Fitting a nanobody to a Brevundimonas Hpt domain

A protein surface rich in charged side chains is already well served by water, and a binder has to replace whatever interactions it displaces. That is the problem on this Hpt domain-containing protein from Brevundimonas, where acidic and basic residues surround a few hydrophobic ones on helices and their connecting loops. Every structure here, like every gain, loss or tie, is a computational estimate rather than a measurement.

Target sequence: MSADALEPLRLRFRQRAGEESRHLADALARGDISEIERLAHGLAGVAGLFGFADIGALALEIDGEFARGEALSLDKVRALIIALEGLSPYS

Starting nanobody sequence: QVQLQESGGGLVQPGGSLRLSCAASGDISSINSYGWYRQAPGHQRELVAVKSGNRPGAYTESVKGRFTISRDNARKMVYLQMNSLKPEDTAVYYCNARRSIGGGPAREYAFYWGQGTQVTVSS

Residues are numbered sequentially along each chain, without an antibody numbering scheme. At the start, the nanobody's CDR2 loop lies against the target's Ile33 and runs alongside Leu72 and Leu74, while CDR3 reaches Arg30. Every swap is in the nanobody, and each variant is built on the running best and compared with it.

S100L replaces a CDR3 serine that has no lasting contact with the target. The predicted call is no difference. Leucine finds no partner either, so its added hydrophobic surface probably goes unused. The swap is set aside.

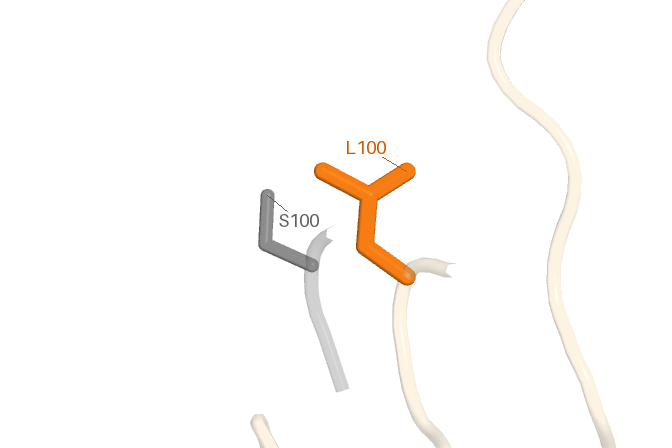
S100L, with no target residue near enough to draw; close-ups show old side chains in gray, new ones in orange and target residues in blue. Each close-up shows one of several predicted models, with close polar atoms joined by dashes; the description keeps to bonds found in a majority of the models.

S33Y changes a CDR1 serine that grazes the target's Arg30 and Gly31. This variant is one to drop, predicted to bind far worse. It cannot be placed reliably on the target. A light contact need not mean spare room, and the ring may be too large for the gap.

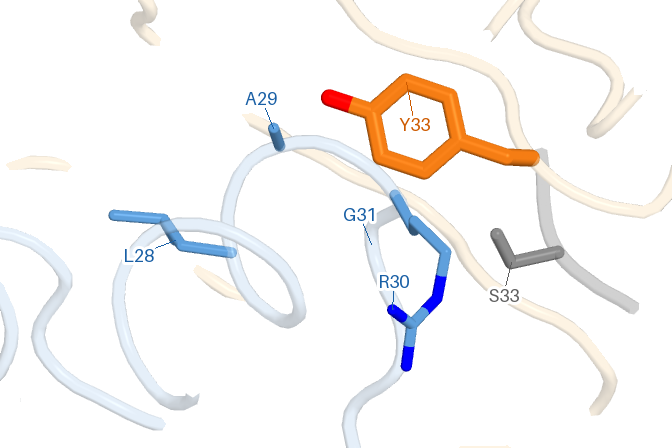
S33Y beside the target's Ala29, Arg30 and Gly31.

G57D+Y59L+R98K+Y109F alters two areas. In CDR2, Gly57 and Tyr59 pair their backbone with the target's at Leu72, and Tyr59 also reaches Leu74 and Ala71. In CDR3, Arg98 and Tyr109 touch the target's Arg30 and Asp32. Predicted recognition is poorer than in the running best. No dependable arrangement emerges, and the loss cannot be assigned to one swap.

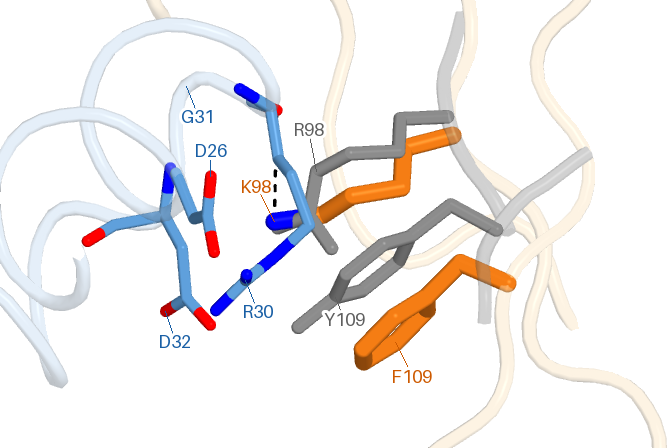
R98K and Y109F near the target's Asp26, Arg30, Gly31 and Asp32.

A58F enlarges a CDR2 alanine resting against the target's Leu72 and Leu74. The expected consequence is greatly weakened binding, and the complex becomes uncertain. Phenylalanine suits leucines chemically, but a methyl group probably fills the available space. A ring could pry apart the backbone pairing on either side.

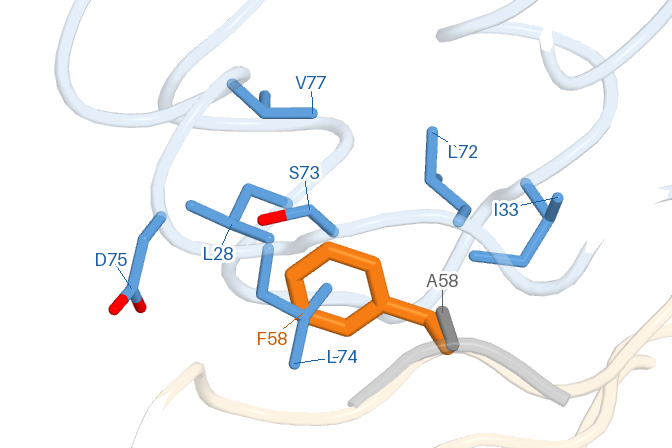
A58F laid onto the earlier design's pose, near the target's Ile33, Leu72 and Leu74.

R55K changes a CDR2 arginine that lies against the target's Ile33, hydrogen-bonds to Ser34 and forms a salt bridge with Glu37. The computed annotation is affinity-enhancing, and this becomes the running best. Lysine keeps the Ile33 contact and the salt bridge but loses the Ser34 bond. Elsewhere, the nanobody's Ser33 settles against the target's Gly31, while its Tyr109 stops bonding to the target's Asp32. The slimmer side chain may let the loops seat better, though the contacts alone do not explain the gain.

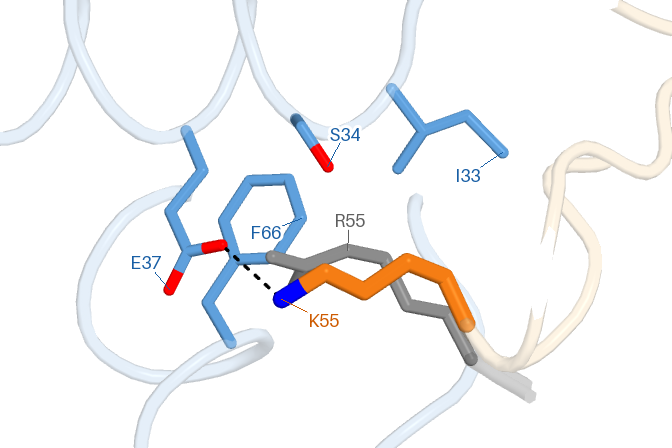
R55K with the target's Ile33, Ser34, Glu37 and Phe66.

S52R+Y59N+A106L+Y109W replaces Ser52, which touches the target's Ile33; Tyr59, in the backbone pairing; Ala106, which has no stable contact; and Tyr109, which leans on the target's Arg30. The modelled grip is much looser than before, with no trustworthy placement. Three contact positions change together, and any could be responsible.

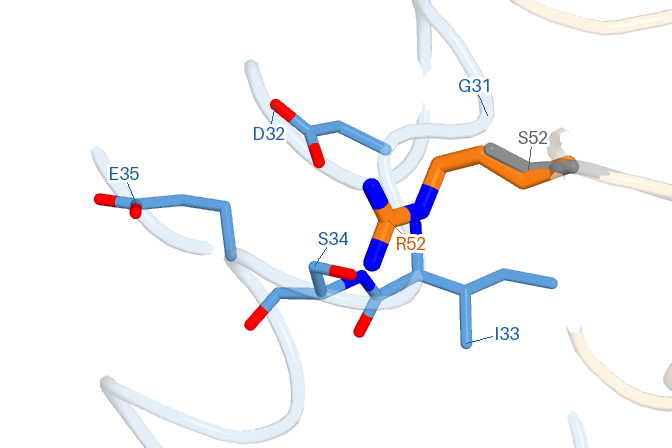
S52R laid onto the earlier design's pose, near the target's Gly31, Asp32, Ile33 and Ser34.

P56S removes a CDR2 proline nestled against the target's Gly69 and Glu70. The predicted call is worse. Serine hydrogen-bonds to the Gly69 backbone, and the nanobody's Lys55 now touches the target's Ser34, but the proline's packing is gone. An exposed hydrogen bond competes with water and may not repay that loss. Proline probably also steadies the loop just before the paired backbone.

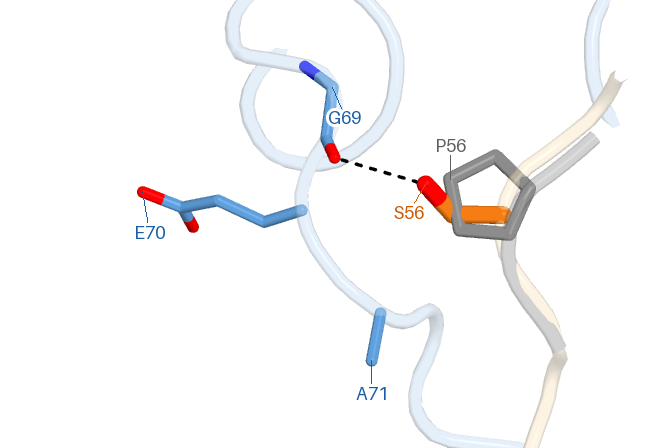
P56S beside the target's Gly69, Glu70 and Ala71.

S52W+P56F+Y59A+R107K changes three CDR2 residues, which meet the target at Ile33, at Gly69 and Glu70, and at Ala71, Leu72 and Leu74, respectively. It also changes CDR3's Arg107, now against the target's Asp26. The variant is dropped, with far poorer predicted binding and an unresolved position on the target. Crowding from the new rings is plausible, but nothing separates it from the other changes.

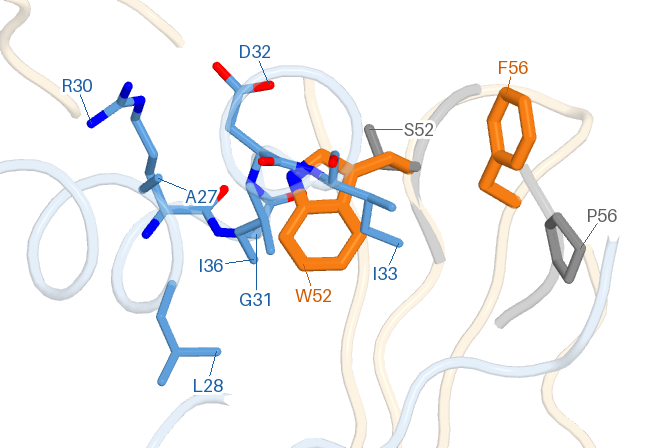
P56F and S52W laid onto the earlier design's pose, with target residues including Gly31, Asp32 and Ile33.

R98K is tried alone. In the running best, this CDR3 arginine hydrogen-bonds to the backbone of the target's Ala29 and touches Ala29, Arg30 and Gly31. Predicted recognition is improved, so the swap joins R55K. Lysine retains only the packing with Ala29 and Arg30, while the framework's Lys64 moves against the target's Ser73 and near its like-charged Lys76. These contacts offer no clear explanation. The result does suggest that R98K was not the trouble in the earlier group, although the background differs.

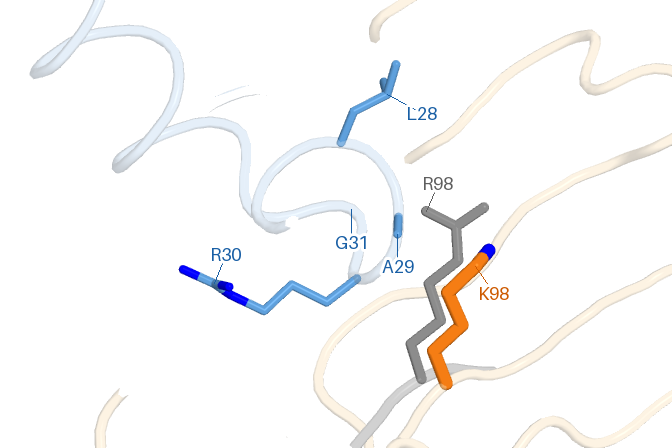
R98K with the target's Leu28, Ala29, Arg30 and Gly31.

N54D puts a negative charge on a CDR2 position with no persistent target contact. The expected consequence is preserved binding. Aspartate probably just faces water, and although the framework's Glu61 loses a backbone hydrogen bond to the target's Asp75, that has no evident cost. The running best stands.

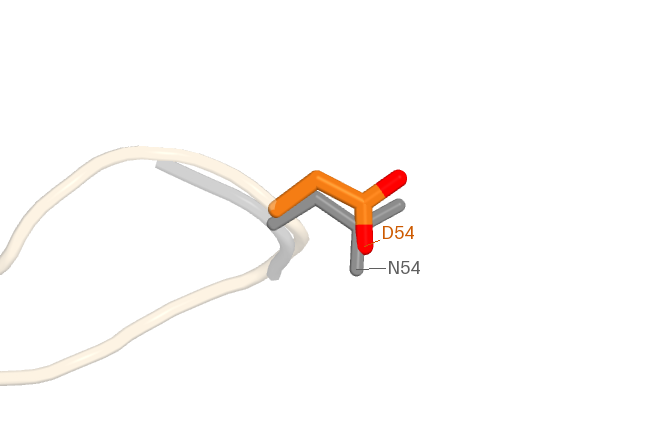
N54D, with no target residue close enough to show.

S52G strips the side chain from a CDR2 serine that now hydrogen-bonds to the target's backbone at Gly31 and Ile33. The computed annotation is strongly affinity-reducing. Glycine only brushes those residues. The likely loss is a small hydroxyl that satisfies backbone groups where the chains meet, and glycine may loosen the loop as well.

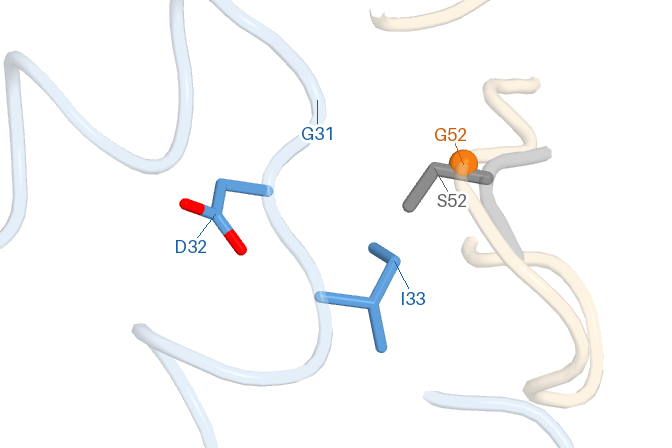
S52G next to the target's Gly31, Asp32 and Ile33.

N32E+S33D+Y109W+F111K changes residues around the target's Arg30. The nanobody's Asn32 skims it, Ser33 bonds to its backbone and touches Gly31, Tyr109 contacts both it and the Asp26 backbone, and Phe111 grazes neighboring Ala29. The predicted grip is far looser, and no convincing complex forms. Acids might seem suited to an arginine, but the target's Asp26 and Asp32 are also close. The individual effects remain unknown.

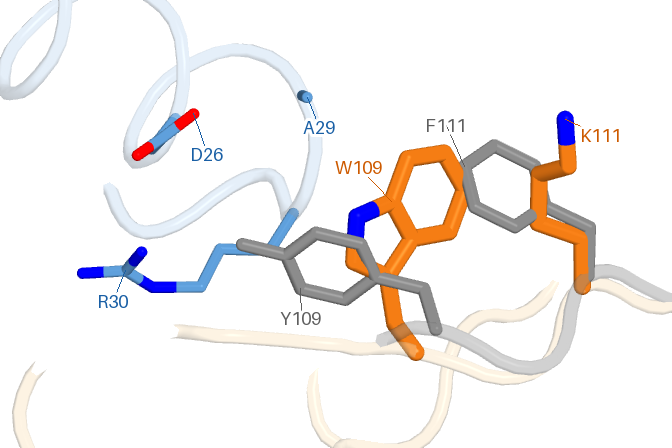
Y109W and F111K laid onto the earlier design's pose, near the target's Asp26, Ala29 and Arg30.

S52R, on its own, replaces the serine bonded to the target's Gly31 and Ile33 backbone. The predicted call is far worse, with the nanobody's position left in doubt. Arginine probably cannot fit where the hydroxyl sits. Together with the glycine result, this suggests a need for both small size and hydrogen bonding.

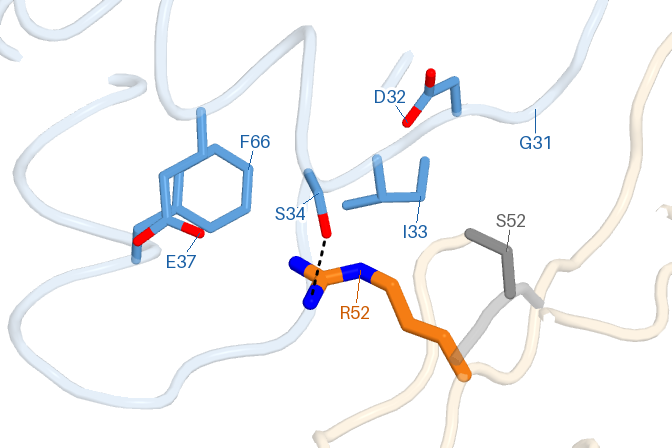
S52R among the target's Gly31, Asp32, Ile33, Ser34 and Glu37.

S33K replaces the CDR1 serine that bonds to the backbone of the target's Arg30 and touches Gly31. This variant is also dropped, being predicted to bind far worse, and it has no reliable placement. Repulsion from Arg30 may contribute, but uncharged tyrosine fares badly too, so excess size or the loss of serine's well-placed hydroxyl is the likelier shared cause.

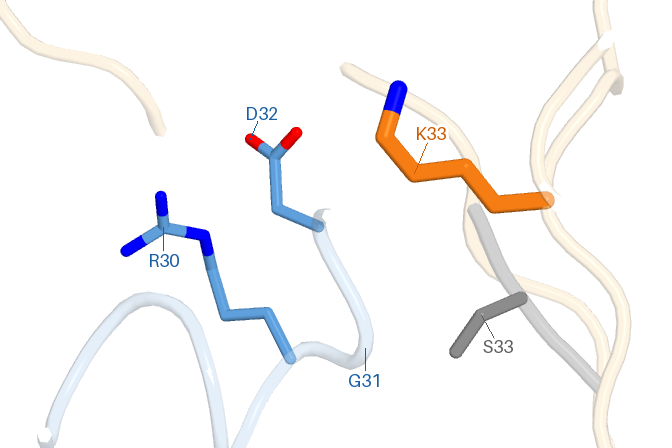
S33K beside the target's Arg30, Gly31 and Asp32.

Y59F removes the hydroxyl from the CDR2 tyrosine that rests on the target's Ala71 and pairs backbones with Leu72 and Leu74. Predicted recognition is about equal to that of the running best. Phenylalanine keeps all these contacts, which suggests that the hydroxyl adds little. Tyrosine stays.

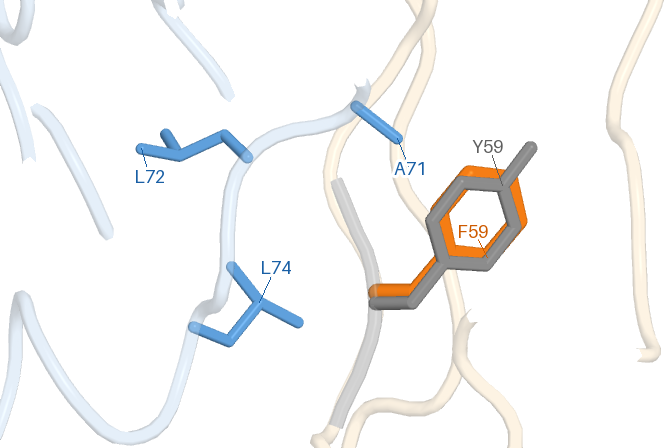
Y59F with the target's Ala71, Leu72 and Leu74.

P56R+Y59V+K98W+Y109Q replaces four contact residues: Pro56 at the target's Glu70, Tyr59 along its paired backbone, Lys98 at its Ala29 and Arg30, and Tyr109 at its Asp26 and Arg30. The expected consequence is severely weakened binding. The model finds no secure arrangement, and with both CDR2 and CDR3 disturbed, no single cause can be identified.

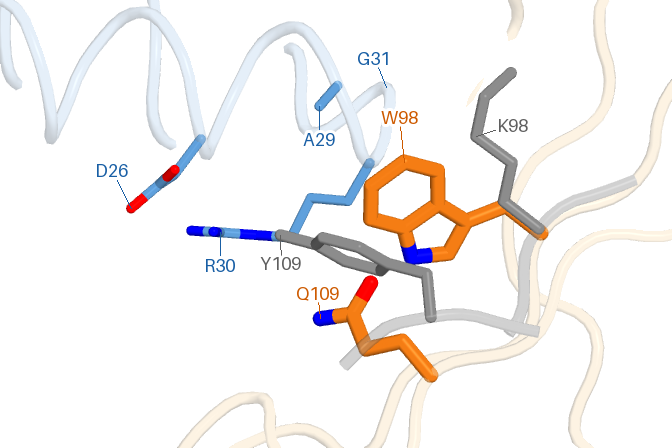
K98W and Y109Q laid onto the earlier design's pose, near the target's Asp26, Ala29, Arg30 and Gly31.

N32L+S100L+A106P+F111D changes peripheral residues. Asn32 and Ser100 lightly touch the target's Arg30, Phe111 skims its Ala29, and Ala106 has no regular partner. The computed annotation is affinity-enhancing, and all four swaps are carried forward. Leu32 lies against the target's Arg30 and Asp32, Pro106 grazes its Asp26, and the nanobody's Arg107 gains packing with Arg30. Leu100 and Asp111 make no lasting contact. Leucine covering the nonpolar stem of Arg30 is a plausible benefit, as is proline stiffening CDR3, but neither is tested alone.

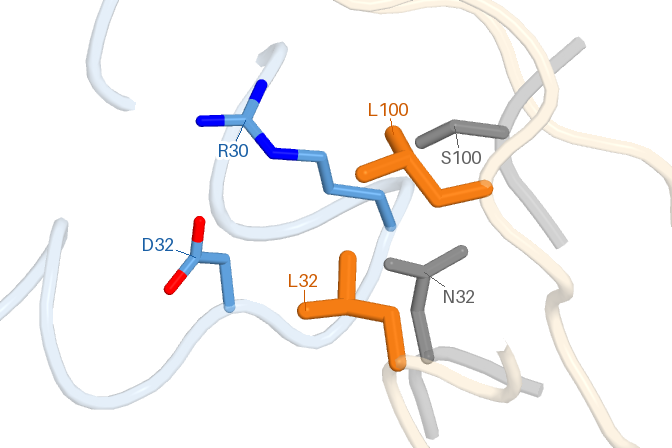
N32L and S100L near the target's Arg30 and Asp32.

L32F+K55Y+I101L+E108G replaces Leu32, against the target's Arg30 and Asp32, and Lys55, against its Ile33 and salt-bridged to Glu37, along with two noncontacting CDR3 residues. The modelled grip is much looser than before. Tyr55 touches the target's Ile33, Ser34, Glu37 and Phe66, but a hydrogen bond replaces the salt bridge. Phe32 keeps only the Arg30 contact, and the nanobody's Pro56 and Arg107 lose their packing with Gly69 and Arg30, respectively. Broader contact may not make up for the lost charge pairing, though the other swaps could matter as much.

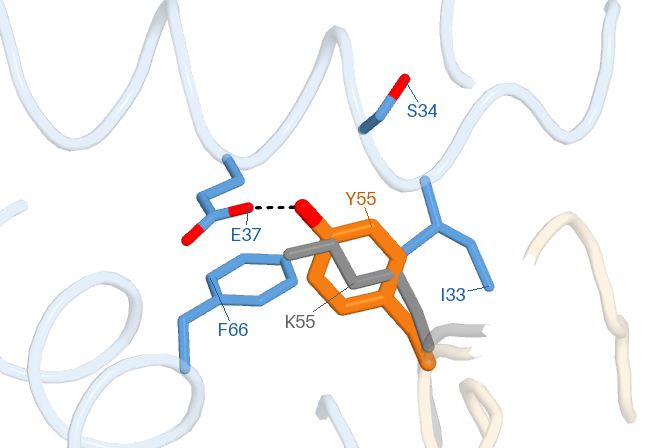
K55Y with the target's Ile33, Ser34, Glu37 and Phe66.

The best design overall carries N32L+R55K+R98K+S100L+A106P+F111D. It is predicted to bind far better than the starting nanobody, and its interface is modelled with confidence.

Final nanobody sequence: QVQLQESGGGLVQPGGSLRLSCAASGDISSILSYGWYRQAPGHQRELVAVKSGNKPGAYTESVKGRFTISRDNARKMVYLQMNSLKPEDTAVYYCNAKRLIGGGPPREYADYWGQGTQVTVSS

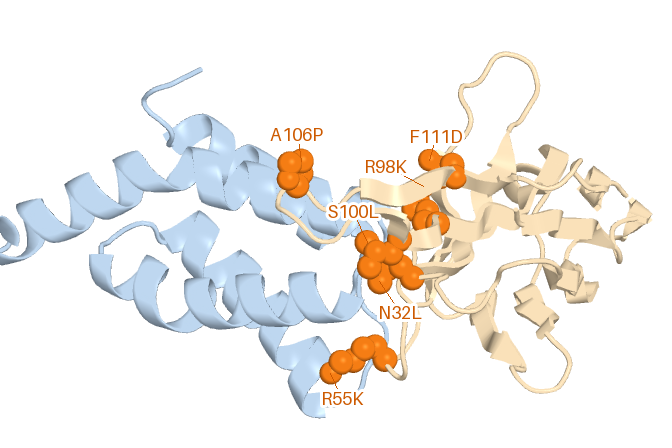
The whole final complex, with the target in pale blue, the nanobody in pale orange and side chains that differ from the start as orange spheres.

The predictions favor a close fit to this target's exposed backbone. Nanobody positions 33 and 52 want serine, small enough to approach the target from Arg30 to Ile33 and able to hydrogen-bond there. Pro56 is preferred to serine against the target's Gly69 and Glu70. Nanobody residues 57 to 59 pair with the backbone at the target's Leu72 and Leu74, with a small alanine at 58 and either tyrosine or phenylalanine at 59. The framework's Leu47, Glu61 and Lys64 extend that contact, though none is varied.

Lysine is favored over arginine at nanobody position 55, opposite the target's Glu37, and at 98, against its Ala29 and Arg30. Leu32 and Tyr109 also cover that arginine, with less direct evidence for their value. The predictions argue against bulk at nanobody positions 33, 52 and 58, against removing the hydroxyl at 52, and against replacing several established contacts at once. Single swaps at the noncontacting positions 54 and 100 appear tolerated but offer little.